A nanobody against a phage tail protein

The target is a phage tail protein, possibly a single domain of it.

Target sequence: MSDLTNYARDMLARTLCGRAPTPPGAVYAALGSAGSATGGVTGEPAGTGYARQRVTFNGTGSQANAEALRFTFTAAAGTLGYLGLYDAASGGNPLTFMALSQPVVMSGPGTVTIAASGLVVAPD

Starting nanobody: EVQLLESGGGEVQPGGSLRLSCAASGFTISSYEMSWYRQAPGKQREWVSTINDKGDIYYAESVKGRFTISRDNAKNTLYLQMSSLRAEDTAVYYCARMDPSGDGVYLEEDFVWGQGTLVTVKP

The predicted pose of the binder on its target:
């Protein structure tokens, strides 16, 4: 399971206490070279055609992506060992992060696909 | 050796039904997330349905209400019951074992695939 960022933990705590932060209007998956509770996924590729991918979720309790998420690279992006969620297509607030046990290695152009139902957010 | 062997494909009239089977060997099916995919001629392979190791079930919107995924752990077999079949359901159907790429993350390139079984819905 992904770890929550400090931002996400604060948002959830406020929500449970009736201090109604607005849920994210949209959620995006990101790949990067580093991850932490403070910054979420960082070290996202630049100049490689990489963009965060918007995620639509379904389910009750556990949430899973409704459709495949495709990251397309036009050039080498190196080793991307972290995946996580943001509340914006660029910038924004990090929500989750996790280390991939099998990092994505992009030594040239290509596509990485997160399977439909293959990105799970569980309540634990 | 890990293997997935699909069967049950064939020709059927519109509105008809078929049950696909995926016999697994070399691993215990209940320990993995399992899915069905399909690929129509000239199209990219598309996801159909997933059943995870906790029994949660997900469907693509185009098949919801018509297809049912299930498994029989004693027979180590995954099933796809298809009903109300339409011409657009014509495709090769593949069984997949969803090998994880991280906790709760599954990349299609890490999956183990079966050989596929052809389903043809006649016009």
């Amino acid at each position: 399971m992904s770890d929550l960022t400090n931002y996400a933990r604060d948002m959830l705590a406020r929500t449970l206490c009736g201090r109604a932060p607005t849920p994210p209007g949209a959620v995006y998956a990101a790949l990067g070279s580093a991850g932490s509770a403070t910054g979420g996924v960082t070290g996202e590729p630049a100049g490689t055609g990489y963009a965060r991918q918007r995620v639509t979720f379904n389910g009750t309790g556990s949430q899973a992506n409704a459709e495949a998420l495709r990251f397309t690279f036009t050039a080498a992006a190196g080793t991307l060992g972290y995946l996580g969620l943001y509340d914006a297509a660029s910038g924004g607030n990090p929500l989750t992060f996790m280390a991939l046990s099998q990092p994505v290695v992009m030594s040239g152009p290509g596509t990485v696909t997160i399977a439909a139902s293959g990105l799970v957010v569980a309540p634990d | 050796e890990v293997q997935l062997l699909e069967s049950g494909g064939g020709e059927v009239q519109p509105g008809g039904s078929l049950r696909l089977s995926c016999a697994a060997s070399g691993f215990t099916i209940s320990s993995y997330e399992m899915s069905w995919y399909r690929q129509a001629p000239g199209k990219q392979r598309e996801w159909v349905s997933t059943i995870n190791d906790k029994g949660d079930i997900y469907y693509a919107e185009s098949v919801k209400g018509r297809f049912t995924i299930s498994r029989d752990n004693a027979k180590n077999t995954l099933y796809l019951q298809m009903s109300s079949l339409r011409a657009e359901d014509t495709a090769v159907y593949y069984c997949a074992r969803m090998d994880p790429s991280g906790d709760g993350v599954y990349l299609e390139e890490d999956f183990v695939w079966g050989q596929g079984t052809l389903v043809t819905v006649k016009p």

The site combines strands and loops, including target Val112 to Val120 and a hydrophobic patch of Leu83, Met98 and Leu100. The binder's CDR3 covers both, while CDR2 rests on target Ala64 and Ser117. Numbering is sequential along each chain, not an antibody scheme.

All structures and binding effects here are computed rather than measured. Each design is made from, and compared with, the best so far, called the incumbent.

Design 1. The changes are p.Tyr58Phe in CDR2, with p.Met98Gly and p.Asp103Tyr in CDR3. Binder Tyr58 rests on target Ala64 and Ser117, binder Met98 grazes target Ala116 to Gly118, and Asp103 hydrogen-bonds to target Met1. With these changes, predicted affinity falls sharply. No reliable pose emerges, and the loss cannot be assigned to any one change.

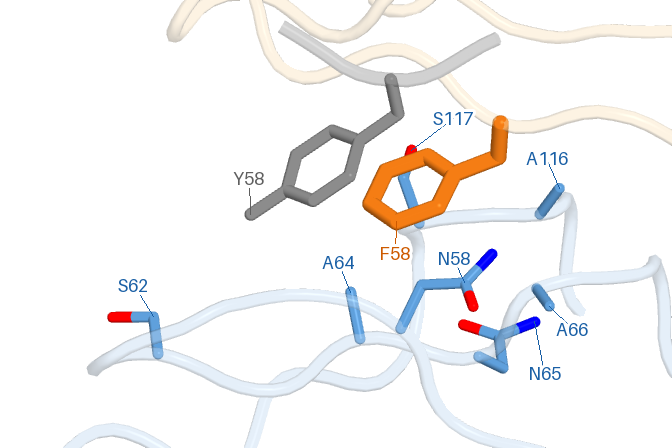
The p.Tyr58Phe change, old side chain gray and new orange, with target residues including Ala64 and Ser117 in blue. In every panel, a dashed line is a polar contact in that particular model; the discussion ignores those that don't recur across predictions.

Design 2. CDR3 takes p.Ser101Gln and p.Val105Asp. Binder Ser101 makes backbone hydrogen bonds with target Ser101 and Gln102, while Val105 sits against the hydrophobic patch. The predicted consequence for complex formation is a large loss. The binder cannot be placed with confidence. Burying a charge in the patch is a likely cause, though it is not tested alone.

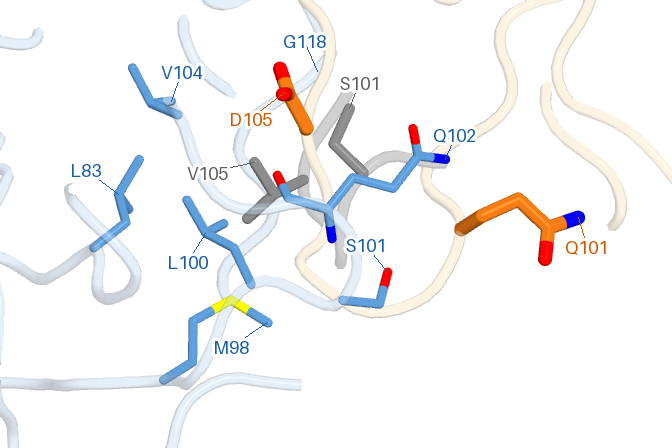
Binder p.Val105Asp and p.Ser101Gln, overlaid on the earlier pose, with target Leu83, Met98, Leu100 and Gln102.

Design 3. The change is p.Tyr106Val in CDR3, where tyrosine pairs its backbone with target Ala115 and Gly118 and leans on the latter. Within the binder, this change increases predicted affinity. Valine keeps those contacts, and its branched side chain may favor an extended backbone. Binder Tyr59 gains a hydrogen bond to target Asn58 and Val105 reaches target Ile114, although some bonding to target Met1, Ser101 and Val120 is lost. This becomes the incumbent.

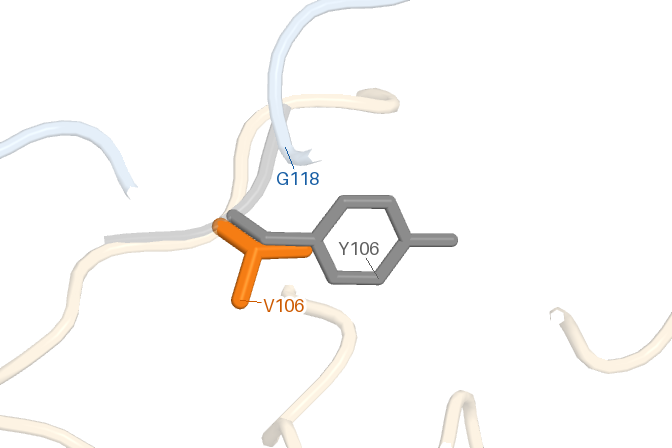
Binder p.Tyr106Val beside target Gly118.

Design 4. This combines p.Tyr58Arg with p.Gly102Glu and p.Gly104Phe in CDR3. Tyr58 contacts target Ala64 and Ser117; both glycines brush target Met1, and Gly104 also target Gly118. Carrying these changes, the binder is expected to attach far less firmly. There is no dependable pose to interpret, though the loop may need its glycines to turn.

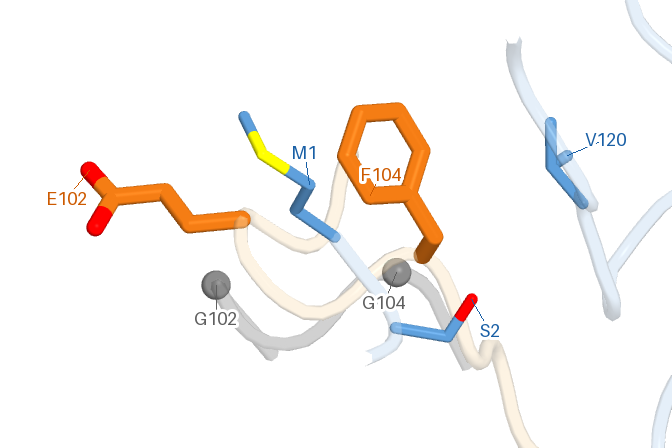
Binder p.Gly104Phe and p.Gly102Glu with target Met1, Ser2 and Val120.

Design 5. The changes are p.Glu33Leu in CDR1 and p.Asn52Thr in CDR2. Glu33 just reaches target Ser117, and Asn52 has no lasting contact. With both in place, the binder plausibly binds better, according to the prediction. Neither position gains contacts. Binder Leu107 settles against target Val112, while Trp47 and Tyr58 leave target Ser117 and Tyr59 loses its hydrogen bond. These shifts do not explain the gain. Both changes carry forward.

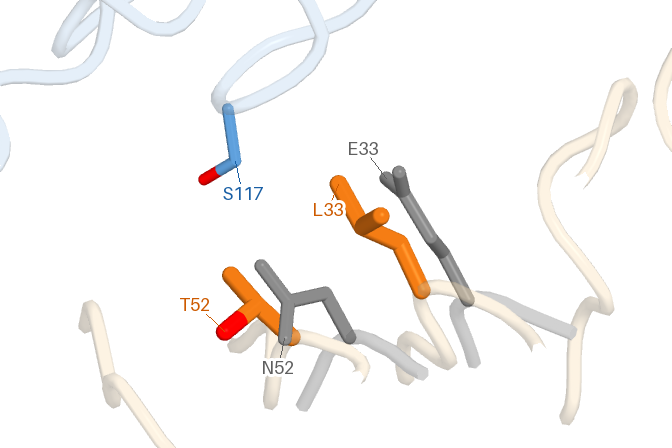
Binder p.Glu33Leu and p.Asn52Thr with target Ser117.

Design 6. The change is p.Asp99Tyr, at a CDR3 position without a stable target contact. With it, the modelled binder appears to bind much less tightly. Tyrosine only skims target Ser101 and Gln102, and binder Leu107 loses target Val112. The bulky ring may disturb the loop's shape.

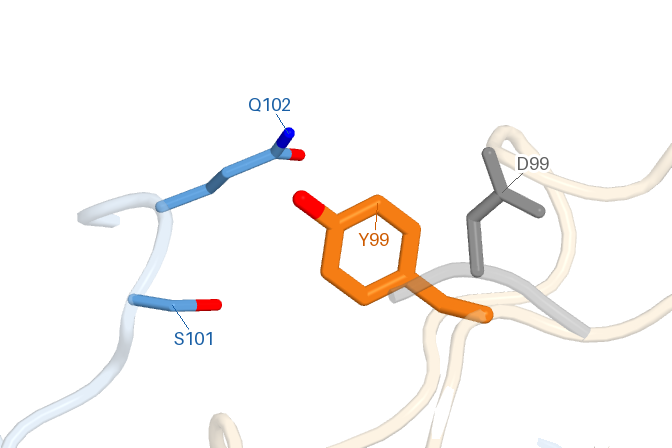
Binder p.Asp99Tyr with target Ser101 and Gln102.

Design 7. Here p.Tyr58Phe and p.Met98Gly accompany p.Leu107Gln in CDR3. Tyr58 contacts target Asn58 and Ala64 and hydrogen-bonds to the target Ser62 backbone. Binder Met98 grazes target Ala115 to Gly118, and Leu107 lies against target Val112 and Ile114. With these changes, computed affinity rises. Phe58 spreads over target Gly59, Ser62, Gln63, Ala64 and Ser117, while Gly98 makes no lasting contact. Gln107 keeps target Val112 and hydrogen-bonds to the target Gln102 backbone. Binder Asp56, Tyr59 and Glu109 gain hydrogen bonds to target Ser62, Asn58 and Thr113, respectively. Broader packing and added polar contacts probably both help. All three changes enter the incumbent.

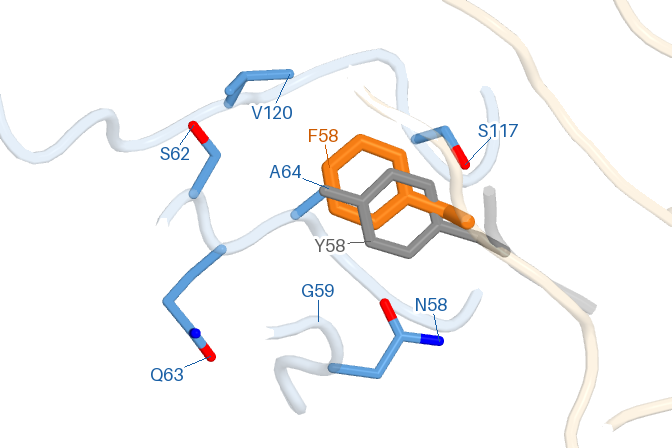
Binder p.Tyr58Phe with target Gly59, Ser62, Gln63, Ala64 and Ser117.

Design 8. The change p.Phe58Tyr restores a hydroxyl to the ring lying across target Gly59, Ser62 to Ala64, and Ser117. The computed consequence for complex formation is a large loss. No trustworthy pose remains. This isolates position 58: the hydroxyl, accommodated in earlier incumbents, seems not to fit the ring's present seat.

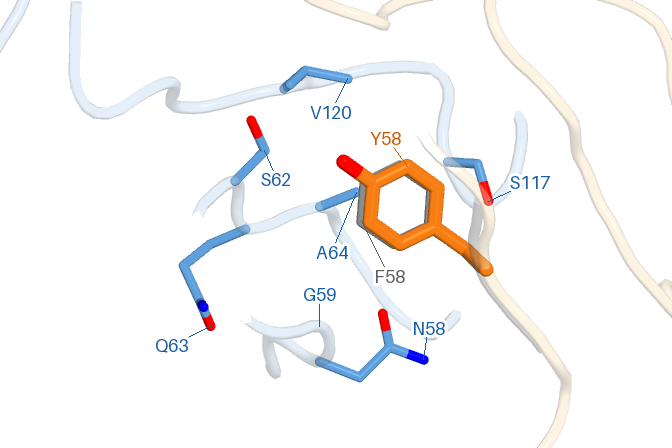
Binder p.Phe58Tyr, overlaid on the earlier pose, with target Gly59, Ser62 and Ala64.

Design 9. The change is p.Tyr59Phe in CDR2, where the backbone hydrogen-bonds to target Asn58. Within the binder, it leaves predicted affinity essentially unaltered. Phenylalanine keeps that bond, suggesting that the hydroxyl contributes little. The incumbent retains Tyr59.

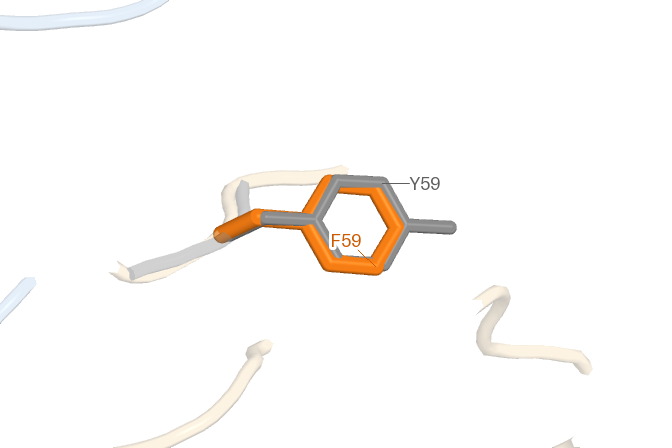
Binder p.Tyr59Phe, with no target residue near enough to draw.

Design 10. This combines p.Leu33Arg, p.Phe58Tyr and, in CDR3, p.Asp110Leu. Leu33 brushes target Ser117 and Gly118, Phe58 covers the surface around target Ala64, and Asp110 grazes target Gln102. Carrying all three, the binder is predicted to attach far less firmly. Arg33 and Leu110 make no stable contact, Tyr58 retains only target Ser117, and binder Asp56 loses target Ser62. Given design 8, the tyrosine alone could account for this.

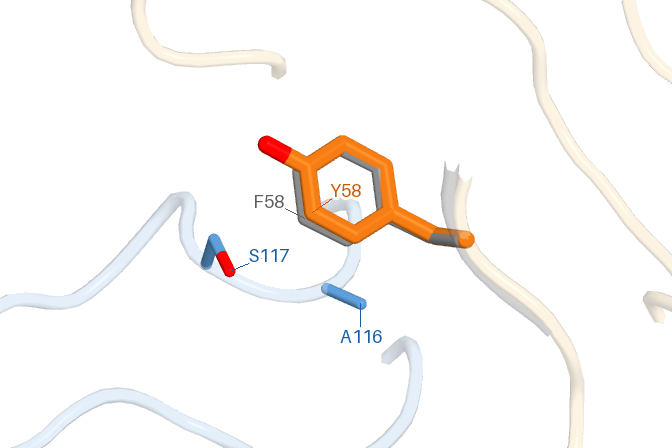
Binder p.Phe58Tyr with target Ala116 and Ser117, the old binder overlaid on the new pose.

Design 11. CDR2 takes p.Thr50Leu, p.Thr52Tyr and p.Phe58Thr. Thr50 rests on target Ser117, Thr52 just reaches target Val120, and Phe58 spans the surface around target Ala64. With these in place, the modelled binder plausibly binds much worse. Its placement is uncertain. Losing the ring or crowding the site with larger neighbors could each be responsible.

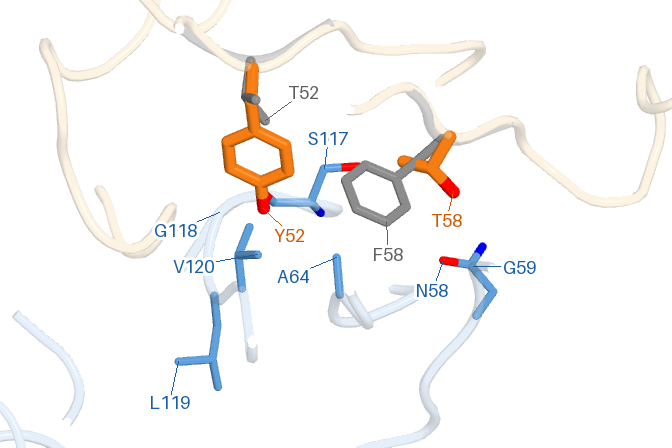
Binder p.Phe58Thr and p.Thr52Tyr, overlaid on the earlier pose, with target Ala64, Ser117 and Val120.

Design 12. The changes are p.Asp56His and p.Phe58Asp in CDR2, with p.Glu109Asp in CDR3. Asp56 hydrogen-bonds to target Ser62, which Phe58 also covers; Glu109 contacts target Val112 and bonds to target Thr113. With these changes, the binder appears in the prediction to bind far less tightly. No convincing pose is found. Aspartate is probably a poor substitute for the ring, and the other changes may break hydrogen bonds.

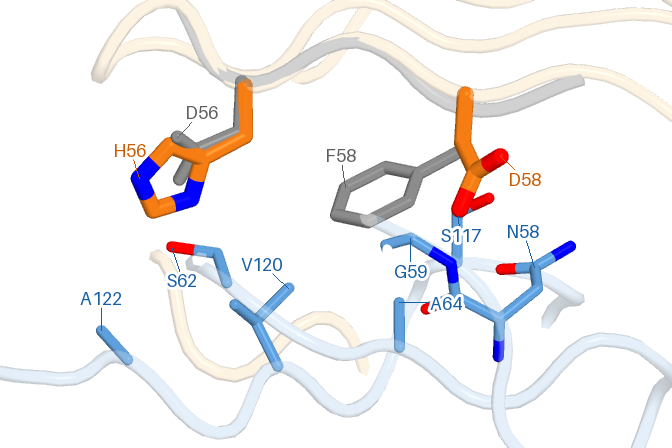
Binder p.Phe58Asp and p.Asp56His, overlaid on the earlier pose, with target Ser62, Ala64 and Ser117.

Design 13. This joins p.Asp56Ser with p.Asp110Thr and p.Phe111Met in CDR3. Asp56 bonds to target Ser62, Asp110 skims target Gln102, and Phe111 leans on target Ala115. With these changes, predicted affinity falls steeply. The binder adopts a different pose in which none of the new residues holds a contact. Asp56 or Phe111 may help set its orientation.

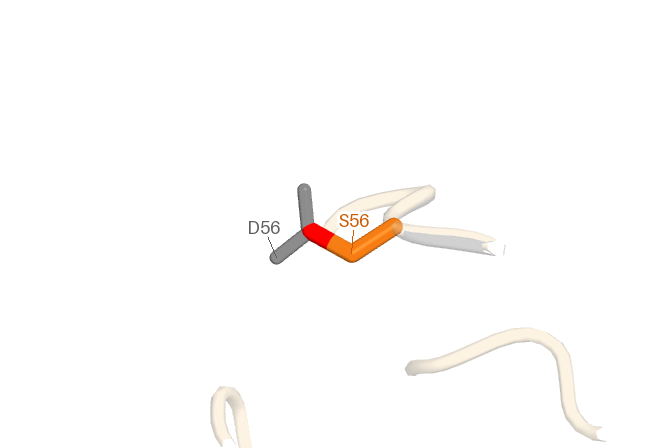
Binder p.Asp56Ser, the old binder overlaid on the new pose, with no target residue near enough to draw.

Design 14. The changes are p.Phe58Ser and p.Asp99Thr. Phe58 covers target Ala64 and its surroundings, and Asp99 now hydrogen-bonds to target Gln102. The expected consequence for complex formation is a large loss. No reliable pose results. Serine is probably too small to replace the ring, though losing the aspartate may also matter.

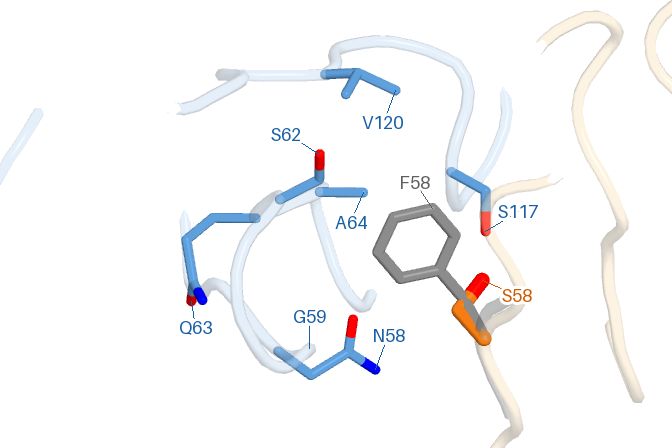
Binder p.Phe58Ser, overlaid on the earlier pose, with target Gly59, Gln63 and Ala64.

Design 15. The change is p.Asp103Pro in CDR3, where aspartate touches target Met1 and pairs with its backbone. Within the binder, this change decreases predicted affinity. Proline only grazes target Met1, Met98 and Ala99, and binder Val105 loses target Ile114. Renewed contacts from binder Trp47 to target Ser117, and between the two chains' Ser101 residues, do not compensate. Proline's rigidity and missing amide hydrogen plausibly disrupt the backbone pairing.

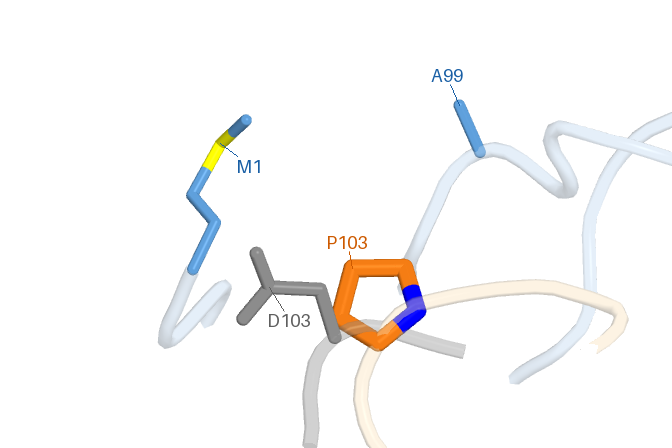
Binder p.Asp103Pro with target Met1 and Ala99.

Design 16. The change is p.Val106Phe, where valine pairs its backbone with target Ala115 and Gly118. With it, the modelled binder appears to bind much less tightly. Phenylalanine pairs with target Thr113 instead. Binder Glu109 loses target Val112 and its bond to the Thr113 backbone, and binder Asp103 stops resting on target Met1. The loop seems to slip out of register. Tyrosine held the original pairing in the starting design, so bulk alone is an incomplete explanation.

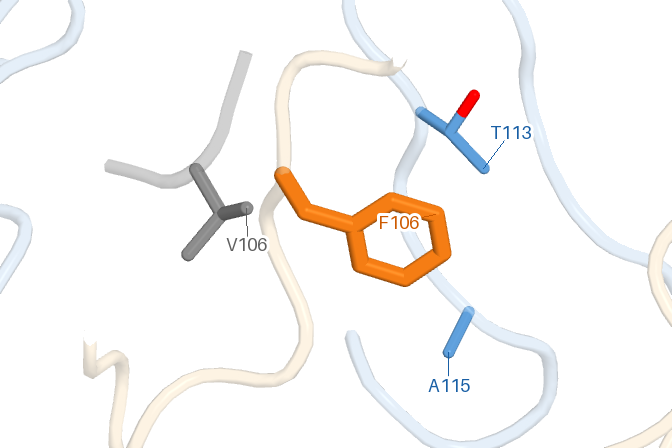
Binder p.Val106Phe with target Thr113 and Ala115, the old binder overlaid on the new pose.

Design 7 is the overall best, carrying p.Glu33Leu, p.Asn52Thr, p.Tyr58Phe, p.Met98Gly, p.Tyr106Val and p.Leu107Gln. It is predicted to bind far better than the starting nanobody, with a confidently modelled interface.

Final sequence: EVQLLESGGGEVQPGGSLRLSCAASGFTISSYLMSWYRQAPGKQREWVSTITDKGDIFYAESVKGRFTISRDNAKNTLYLQMSSLRAEDTAVYYCARGDPSGDGVVQEEDFVWGQGTLVTVKP

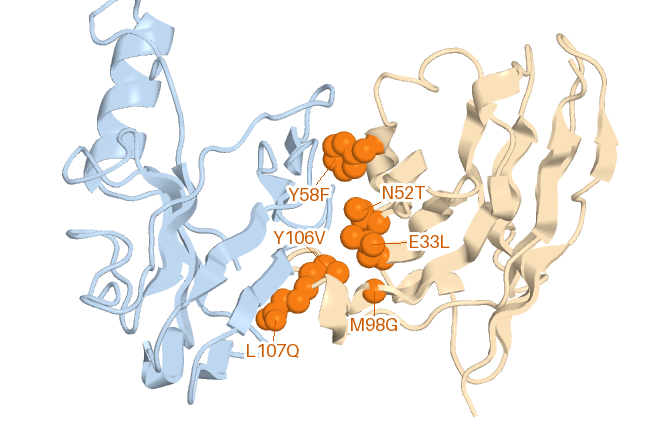
The whole final complex, target pale blue and binder pale orange, with side chains that differ from the start as orange spheres.

The predictions favor a CDR3 that pairs its backbone with target Thr113, Ala115 and Gly118, with valine preferred to the aromatics tried at binder position 106. Hydrophobic Val105 covers target Leu83, Met98, Leu100 and Ile114. Polar side chains lie alongside: Asp99 and Gln107 bond to target Gln102, Glu108 forms a salt bridge with target Arg70, and Glu109 bonds to target Thr113. In CDR2, the favored arrangement has phenylalanine at 58, with Asp56 bonding to target Ser62. Binder Trp47, Thr50 and Phe111 add packing along target Ala115 to Ser117, while the hydroxyl of binder Tyr59 seems dispensable.

Single changes argue against tyrosine at binder position 99, proline at 103, phenylalanine at 106 and restoring tyrosine at 58. Combined changes suggest, less certainly, avoiding charge at 105, small or charged residues at 58, and larger residues in place of Gly102 and Gly104.